Side-chain edits to a minibinder against a sigma factor 70 protein

The target was an RNA polymerase sigma factor 70 region 4 type 2 domain-containing protein from Micrococcaceae. The site was mostly helical, with aromatic and aliphatic side chains among charged and polar ones.

Target sequence, possibly one domain of the protein: METRTQSDVDAPDRPDVEELHRLYSQNVYRFTYRRILDIDSAQQITNDVFRLAWHRNIPLGPEALPWLLVTAKKLVSNELRALNREKQLARKATEQHLAQRPENGSELGEQVQAILETLREKDREVLMLTYWDGLSTTEIASVLGCSLESIKSRLFRARKAFERKAPSSMLKGGSN

Starting binder, 64 residues: MPDDADLSPAERYRLVANMYYGGKLLGIADRDEIRALAEEWRAHAEAGDIAVRFVYFDIERDLR

Folding the sequences together gives this model.
């Protein structure tokens, strides 16, 4: 095979994996953080997902993001087990709870978070995969191991559940 | 409004992402609000806050 292109002179040896990281590191981080709720662990798992993608030489293509998220799910499961053991040990050594600091953030961002926390887990998950992760229904079906029709039905119901819990003023962009 | 120095990068990402993607879910995001959000968080994206950069890139794409 000839190598006539000049673009290879300064490029890293693993251009597909670097592009996967540029395209999808945010998706992997958000997916991981939502499940583990620990900022440092989410960053570490995200790094590990792409390290595994590098070792496996995962190519660009429509299956890449599903592979990355399934891999993240496996690593999250391992980390949650480790965190639960550490929390049990720390709880025995320390009986106090952390103080909470009520702070104003973005009003819309906080309101959205509050509604998401009231939803059933399946409703929240399909909304987050669709809007926050930017996955198509086909990609969500691959990640969750469900039929495309099941995902479409879940998304319809999840949107209705969200709308029922959102105040009218939020839906119209303000109060009258 | 909290001081940005008090928030971790992941907390800043979550708030910005909820504002932007939640607004799109609710159908209340418009171009003026999206443009204002992009300007508010531009400095964080340029400073290399990688979590904010991803939302900022999506906002910039939608403004085009």
């Amino acid at each position: 095979m000839e190598t006539r292109t000049q673009s290879d002179v300064d490029a890293p040896d693993r251009p597909d994996v670097e592009e996967l990281h540029r395209l999808y590191s945010q998706n992997v981080y958000r997916f991981t953080y939502r499940r583990i709720l620990d900022i440092d662990s989410a960053q570490q798992i995200t790094n590990d997902v792409f390290r595994l993608a590098w070792h496996r030489n995962i190519p660009l293509g429509p299956e890449a993001l599903p592979w990355l998220l399934v891999t993240a799910k496996k690593l999250v499961s391992n980390e949650l087990r480790a965190l639960n053991r550490e929390k049990q040990l720390a709880r025995k050594a320390t009986e106090q709870h952390l103080a909470q600091r009520p702070e104003n953030g973005s009003e819309l961002g906080e309101q959205v978070q509050a509604i998401l926390e009231t939803l059933r887990e399946k409703d929240r998950e399909v909304l987050m995969l669709t809007y926050w992760d930017g996955l198509s229904t086909t990609e969500i079906a691959s990640v969750l191991g469900c039929s495309l029709e099941s995902i479409k039905s879940r998304l319809f119901r999840a949107r209705k559940a969200f709308e029922r819990k959102a105040p009218s003023s939020m839906l119209k962009g303000g109060s009258n | 409004m909290p001081d940005d120095a008090d928030l971790s990068p992941a907390e800043r990402y979550r708030l910005v992402a909820n504002m932007y993607y939640g607004g799109k879910l609710l159908g209340i995001a418009d171009r003026d609000e999206i443009r204002a959000l992009a300007e508010e968080w531009r400095a964080h994206a340029e400073a290399g806050d990688i979590a904010v950069r991803f939302v900022y890139f999506d906002i910039e794409r939608d403004l085009r």

At the start, binder helix 1 made most of the contacts, with N18, Y21, L25 and L26 facing target residues that included V112, Y131, W132 and F162. Each design was made from the best so far, called the baseline, and compared with it. All structures and outcomes were computed, not measured in an assay.

Design 1 changed D to L at position 58, and the modelled interaction got weaker. The aspartate, in helix 3, had no steady target contact, and the leucine variant could not be placed reliably, so the contacts did not explain the loss.

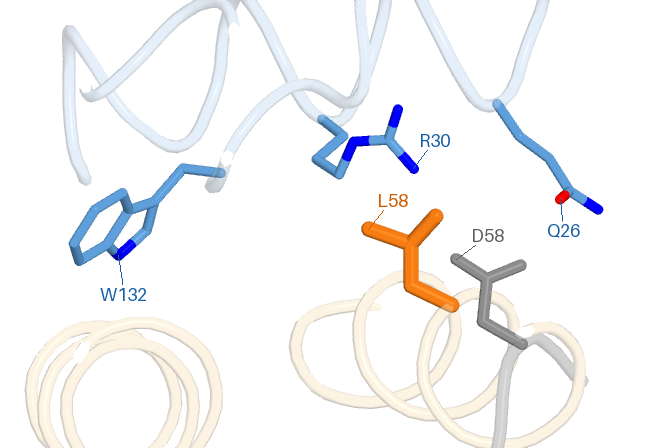
D to L at position 58, with the old side chain gray, the new one orange and target Q26, R30 and W132 blue. Dashes in these pictures mark polar contacts in a single prediction; the text follows the consensus of the predictions, so the two can differ.

Design 2 changed E to R at position 40 and F to D at position 57, and was predicted to strengthen binding. Neither old residue had a steady target contact. R40, in helix 2, now grazed target E107, while D57 found no partner. The pose shifted, with binder Y13 gaining a hydrogen bond to target R34, and binder L15 and M19 settling against target E107 and L108. A positive charge plausibly suited E107, though neither edit was tested alone. Both entered the baseline.

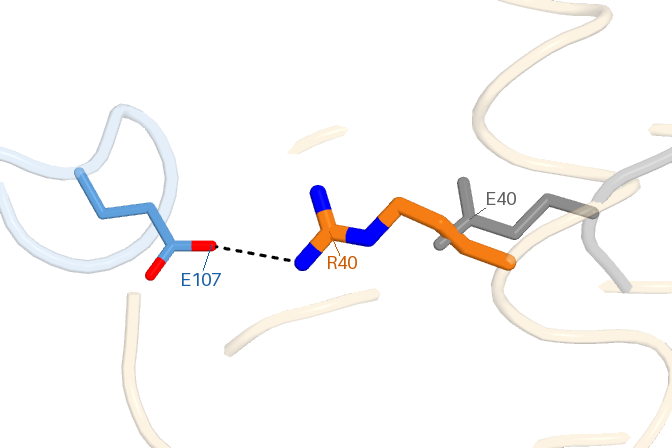
E to R at position 40, with target E107.

Design 3 changed P to S at position 2 and E to N at position 33, and the modelled interaction got stronger. Neither position, in a loop and helix 2 respectively, held a steady target contact before or after, and binder M19 lost its packing against target L108. The gain had no evident explanation, but both edits were carried forward.

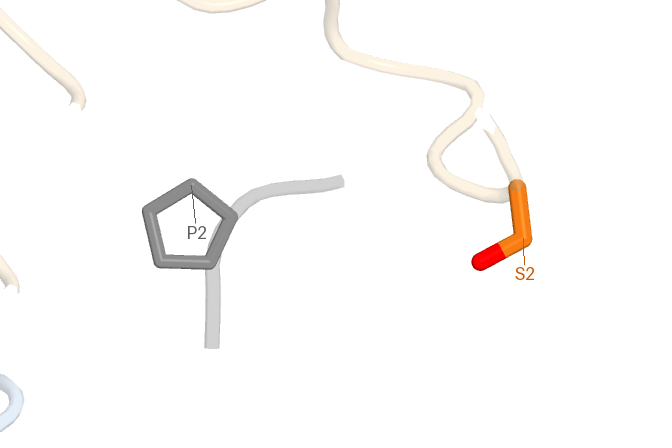
P to S at position 2, with the old binder laid onto the new pose and no target residue close enough to draw.

Design 4 changed N to E at position 33 and F to W at position 54, leaving predicted binding about the same. In helix 3, tryptophan kept the phenylalanine's contacts with target Y29 and R30 and added Y33, while binder L15 came off target E107. The larger ring seemed tolerated, and the baseline stood.

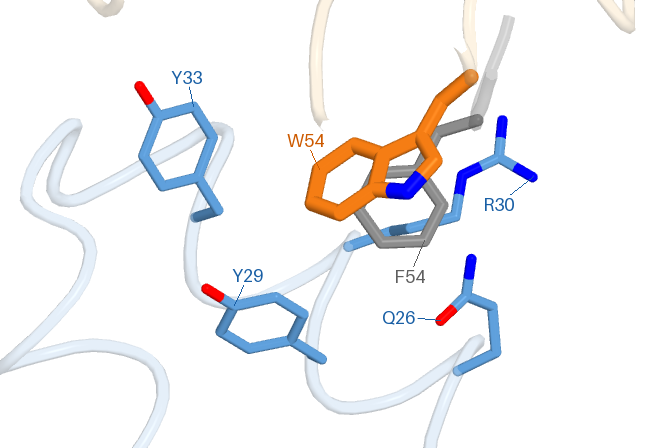
F to W at position 54, with target Q26, Y29, R30 and Y33.

Design 5 changed M to P at position 19 and A to M at position 51, and the modelled interaction got much weaker. M19 had brushed target E107, L108 and G109, and A51 had rested on target Y33. The variant had no reliable placement. Proline may have disrupted helix 1, or methionine may have crowded Y33.

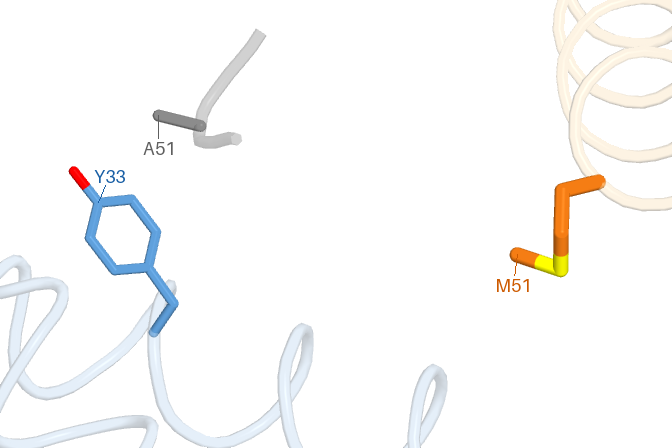
A to M at position 51 beside target Y33, with the variant laid onto the earlier pose.

Design 6 changed G to M at position 22, which was predicted to weaken binding sharply. The glycine, in helix 1, had lightly touched target V112 and W132. Methionine reached target L108, V112, F162 and M170, and binder D58 gained a salt bridge to target R34. However, binder Y21, I28 and R40 lost their respective contacts with target R30, L108 and E107, and binder R61 approached the like-charged R30. The added bulk probably kept the helix from sitting close.

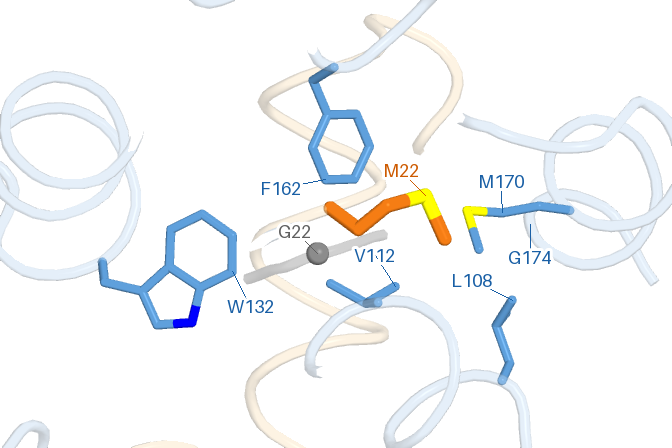
G to M at position 22, with target L108, V112, W132, F162 and M170.

Design 7 changed A to I at position 17 and D to W at position 58, and predicted binding became far weaker. A17 had just reached target W132, and D58 in this baseline formed a salt bridge with target R30. No dependable pose emerged, leaving both crowding and the missing charge as possible causes.

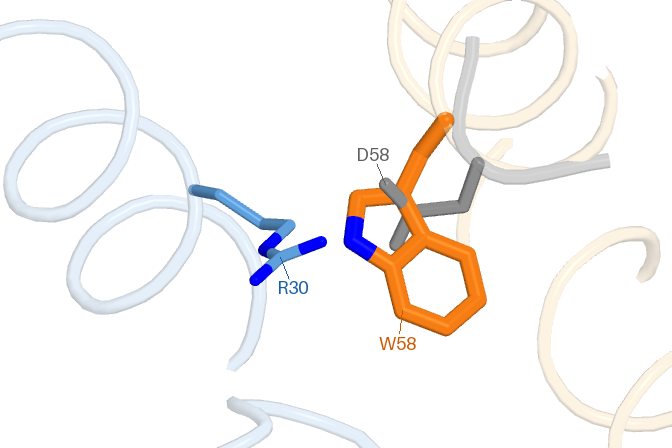
D to W at position 58 beside target R30, with the variant laid onto the earlier pose.

Design 8 changed Y to F at position 21 and F to M at position 54, and the modelled interaction weakened. F21 still lay against target Y131 and W132 but lacked the hydroxyl for a hydrogen bond to target R30. M54 kept target Y29 and R30 and added Y33, which binder A51 lost. Either the missing hydroxyl or the missing ring at 54 could have mattered.

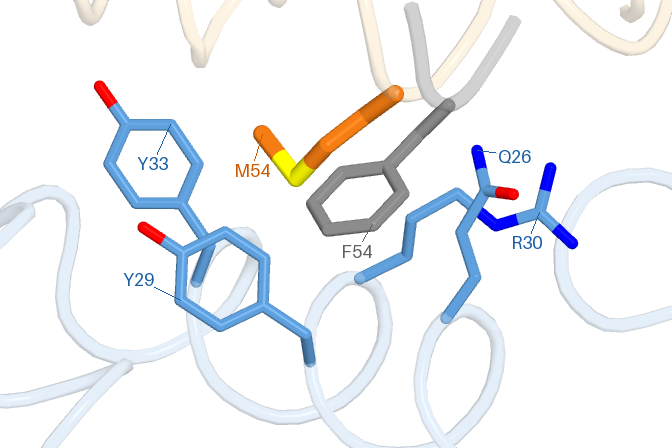
F to M at position 54, with target Q26, Y29, R30 and Y33.

Design 9 changed L to Y at position 26 and D to E at position 58, and was predicted to weaken binding greatly. Leucine had sat against target F162 and M170, and tyrosine added L108, A166 and L171. E58 preserved the salt bridge to target R30. A bulky ring with a polar tip may have fitted that greasy patch poorly, although the longer acid could also have contributed.

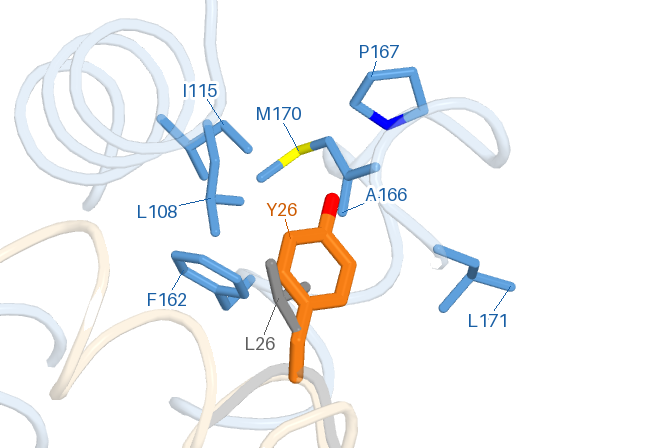
L to Y at position 26, with target L108, F162, A166, M170 and L171.

Design 10 changed P to L at position 9 and F to K at position 54, and the modelled interaction got much weaker. In helix 1, proline had skimmed target Y33, whereas leucine met target I39. Lysine gave up the ring's contact with target Y29 and put a positive charge beside target R30, a likely but unisolated cause.

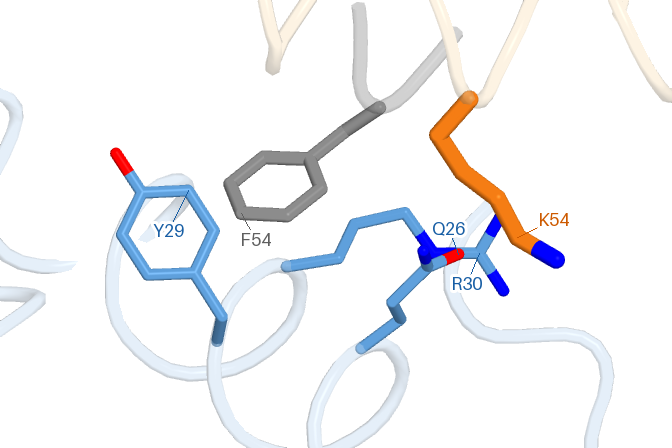
F to K at position 54, with target Q26, Y29 and R30.

Design 11 changed L to F at position 25 and F to I at position 54, with predicted binding essentially unchanged. F25 kept target L127, Y131 and F162 but traded W132 for R159, including a backbone hydrogen bond. I54 added target Y33 and a backbone hydrogen bond to target R30, while binder Y21 lost its bond to R30. Gains and losses may have cancelled, and neither edit was kept.

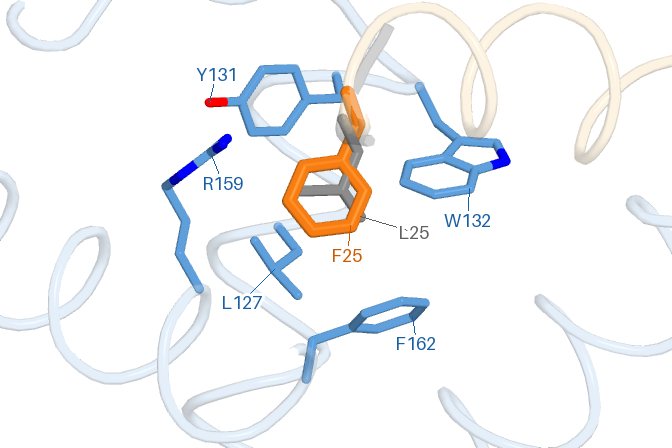
L to F at position 25, with target L127, Y131, W132, R159 and F162.

Design 12 changed A to G at position 51, and the modelled interaction got stronger. Alanine had packed against target Y33, which glycine hardly reached, and binder L15 lost its packing against target E107. Removing the methyl may have let helix 3 settle better, since binder F54 now contacted target Q26 and Y33 as well as Y29 and R30. This became the baseline.

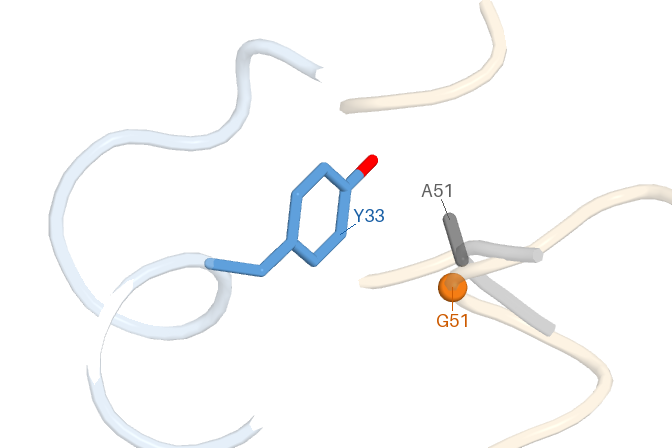
A to G at position 51, with target Y33.

Design 13 changed L to M at position 26 and L to F at position 37, and was predicted to weaken binding. Methionine kept target F162 and M170 and added L108 and L171, but binder I28 lost its hold on L108, perhaps through competition. Binder position 37 had no steady target contact either way, though a ring there could have disturbed helix 2.

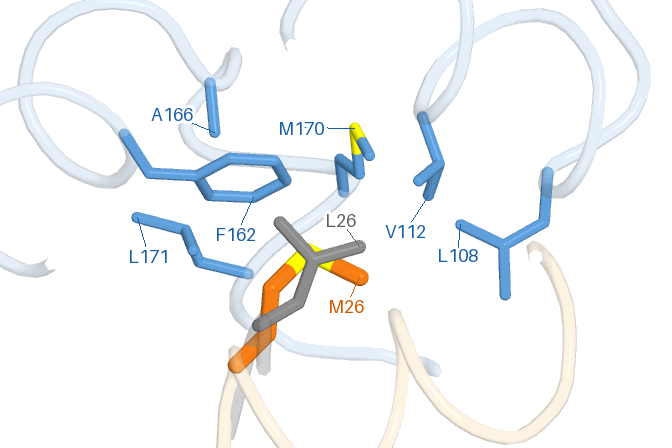
L to M at position 26, with target L108, F162, M170 and L171.

Design 14 changed L to R at position 15 and N to L at position 18, and the modelled interaction got weaker. L15 had rested on target G109, whereas arginine only grazed target E107. L18 occupied the asparagine's spot but could not make its hydrogen bonds to target Q113, W132 and the G109 backbone. Binder Y13 and L25 also lost contacts with target R34 and W132. The missing hydrogen bonds were a plausible cause, though the edits were not separated.

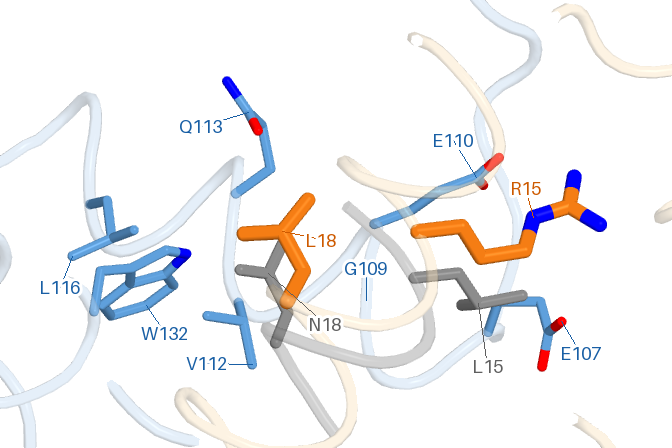
N to L at position 18 and L to R at position 15, with target E107, G109, V112, Q113 and W132.

Design 15 changed R to E at position 40 and F to R at position 54, and predicted binding weakened steeply. E40 lost the salt bridge to target E107 and merely brushed G105 and S106. Of the phenylalanine's broad footprint, R54 retained only target Y29. Both edits matched the charge of a former target partner, E107 or R30, so repulsion may have acted at either.

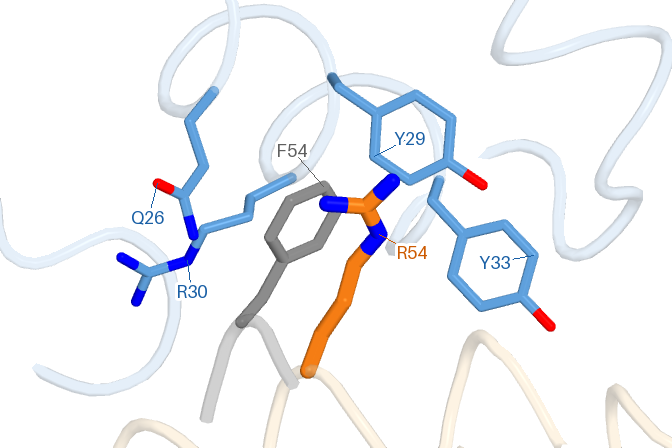
F to R at position 54, with target Q26, Y29, R30 and Y33.

Design 16 changed A to V at position 17 and F to I at position 54, and the modelled interaction got far weaker. Valine pressed on target W132, which alanine had only skimmed. I54 lost target Y33 and the backbone hydrogen bond to R30, and binder Y13 and I50 lost contacts with target R34 and I39. Isoleucine had been tolerated in design 11, casting suspicion on valine, but both the baseline and the accompanying edit differed.

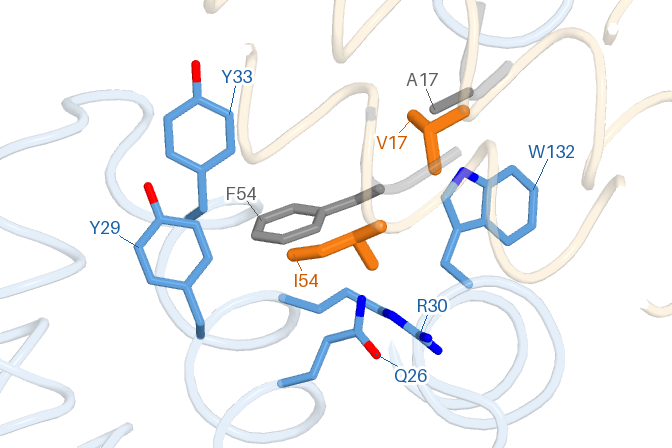
F to I at position 54 and A to V at position 17, with target Q26, Y29, R30, Y33 and W132.

The best overall was design 12, with a far stronger modelled interaction than the start and a confidently predicted interface. It carried S2, N33, R40, G51 and D57.

Final sequence: MSDDADLSPAERYRLVANMYYGGKLLGIADRDNIRALAERWRAHAEAGDIGVRFVYDDIERDLR

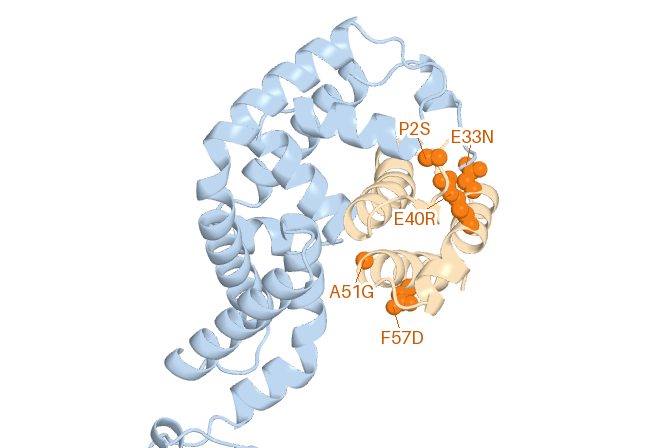
The final complex, with the target pale blue, the binder pale orange and side chains that differ from the start as orange spheres.

On binder helix 1, the predictions favored a hydrogen-bonding N18 facing target G109, Q113 and W132, with tyrosines at 13 and 21 against target R34 and the Y131 and W132 pair, respectively. Leucines at 25 and 26 covered the hydrophobic patch around target F162, and loop residue I28 met target L108. On the other helices, they favored a positive residue at 40 opposite target E107, an acid at 58 opposite target R30, and an aromatic ring at 54 across target Y29, R30 and Y33, with glycine nearby at 51.

The predictions went against bulk at binder position 22. Less certainly, because these edits came in pairs, they also went against larger residues at 17, 26 and 51, leucine at 18, proline at 19 and a positive charge at 54. Extra contacts from a bigger side chain often came with weaker predicted binding, so the favored binder stayed small where its helices approached the target.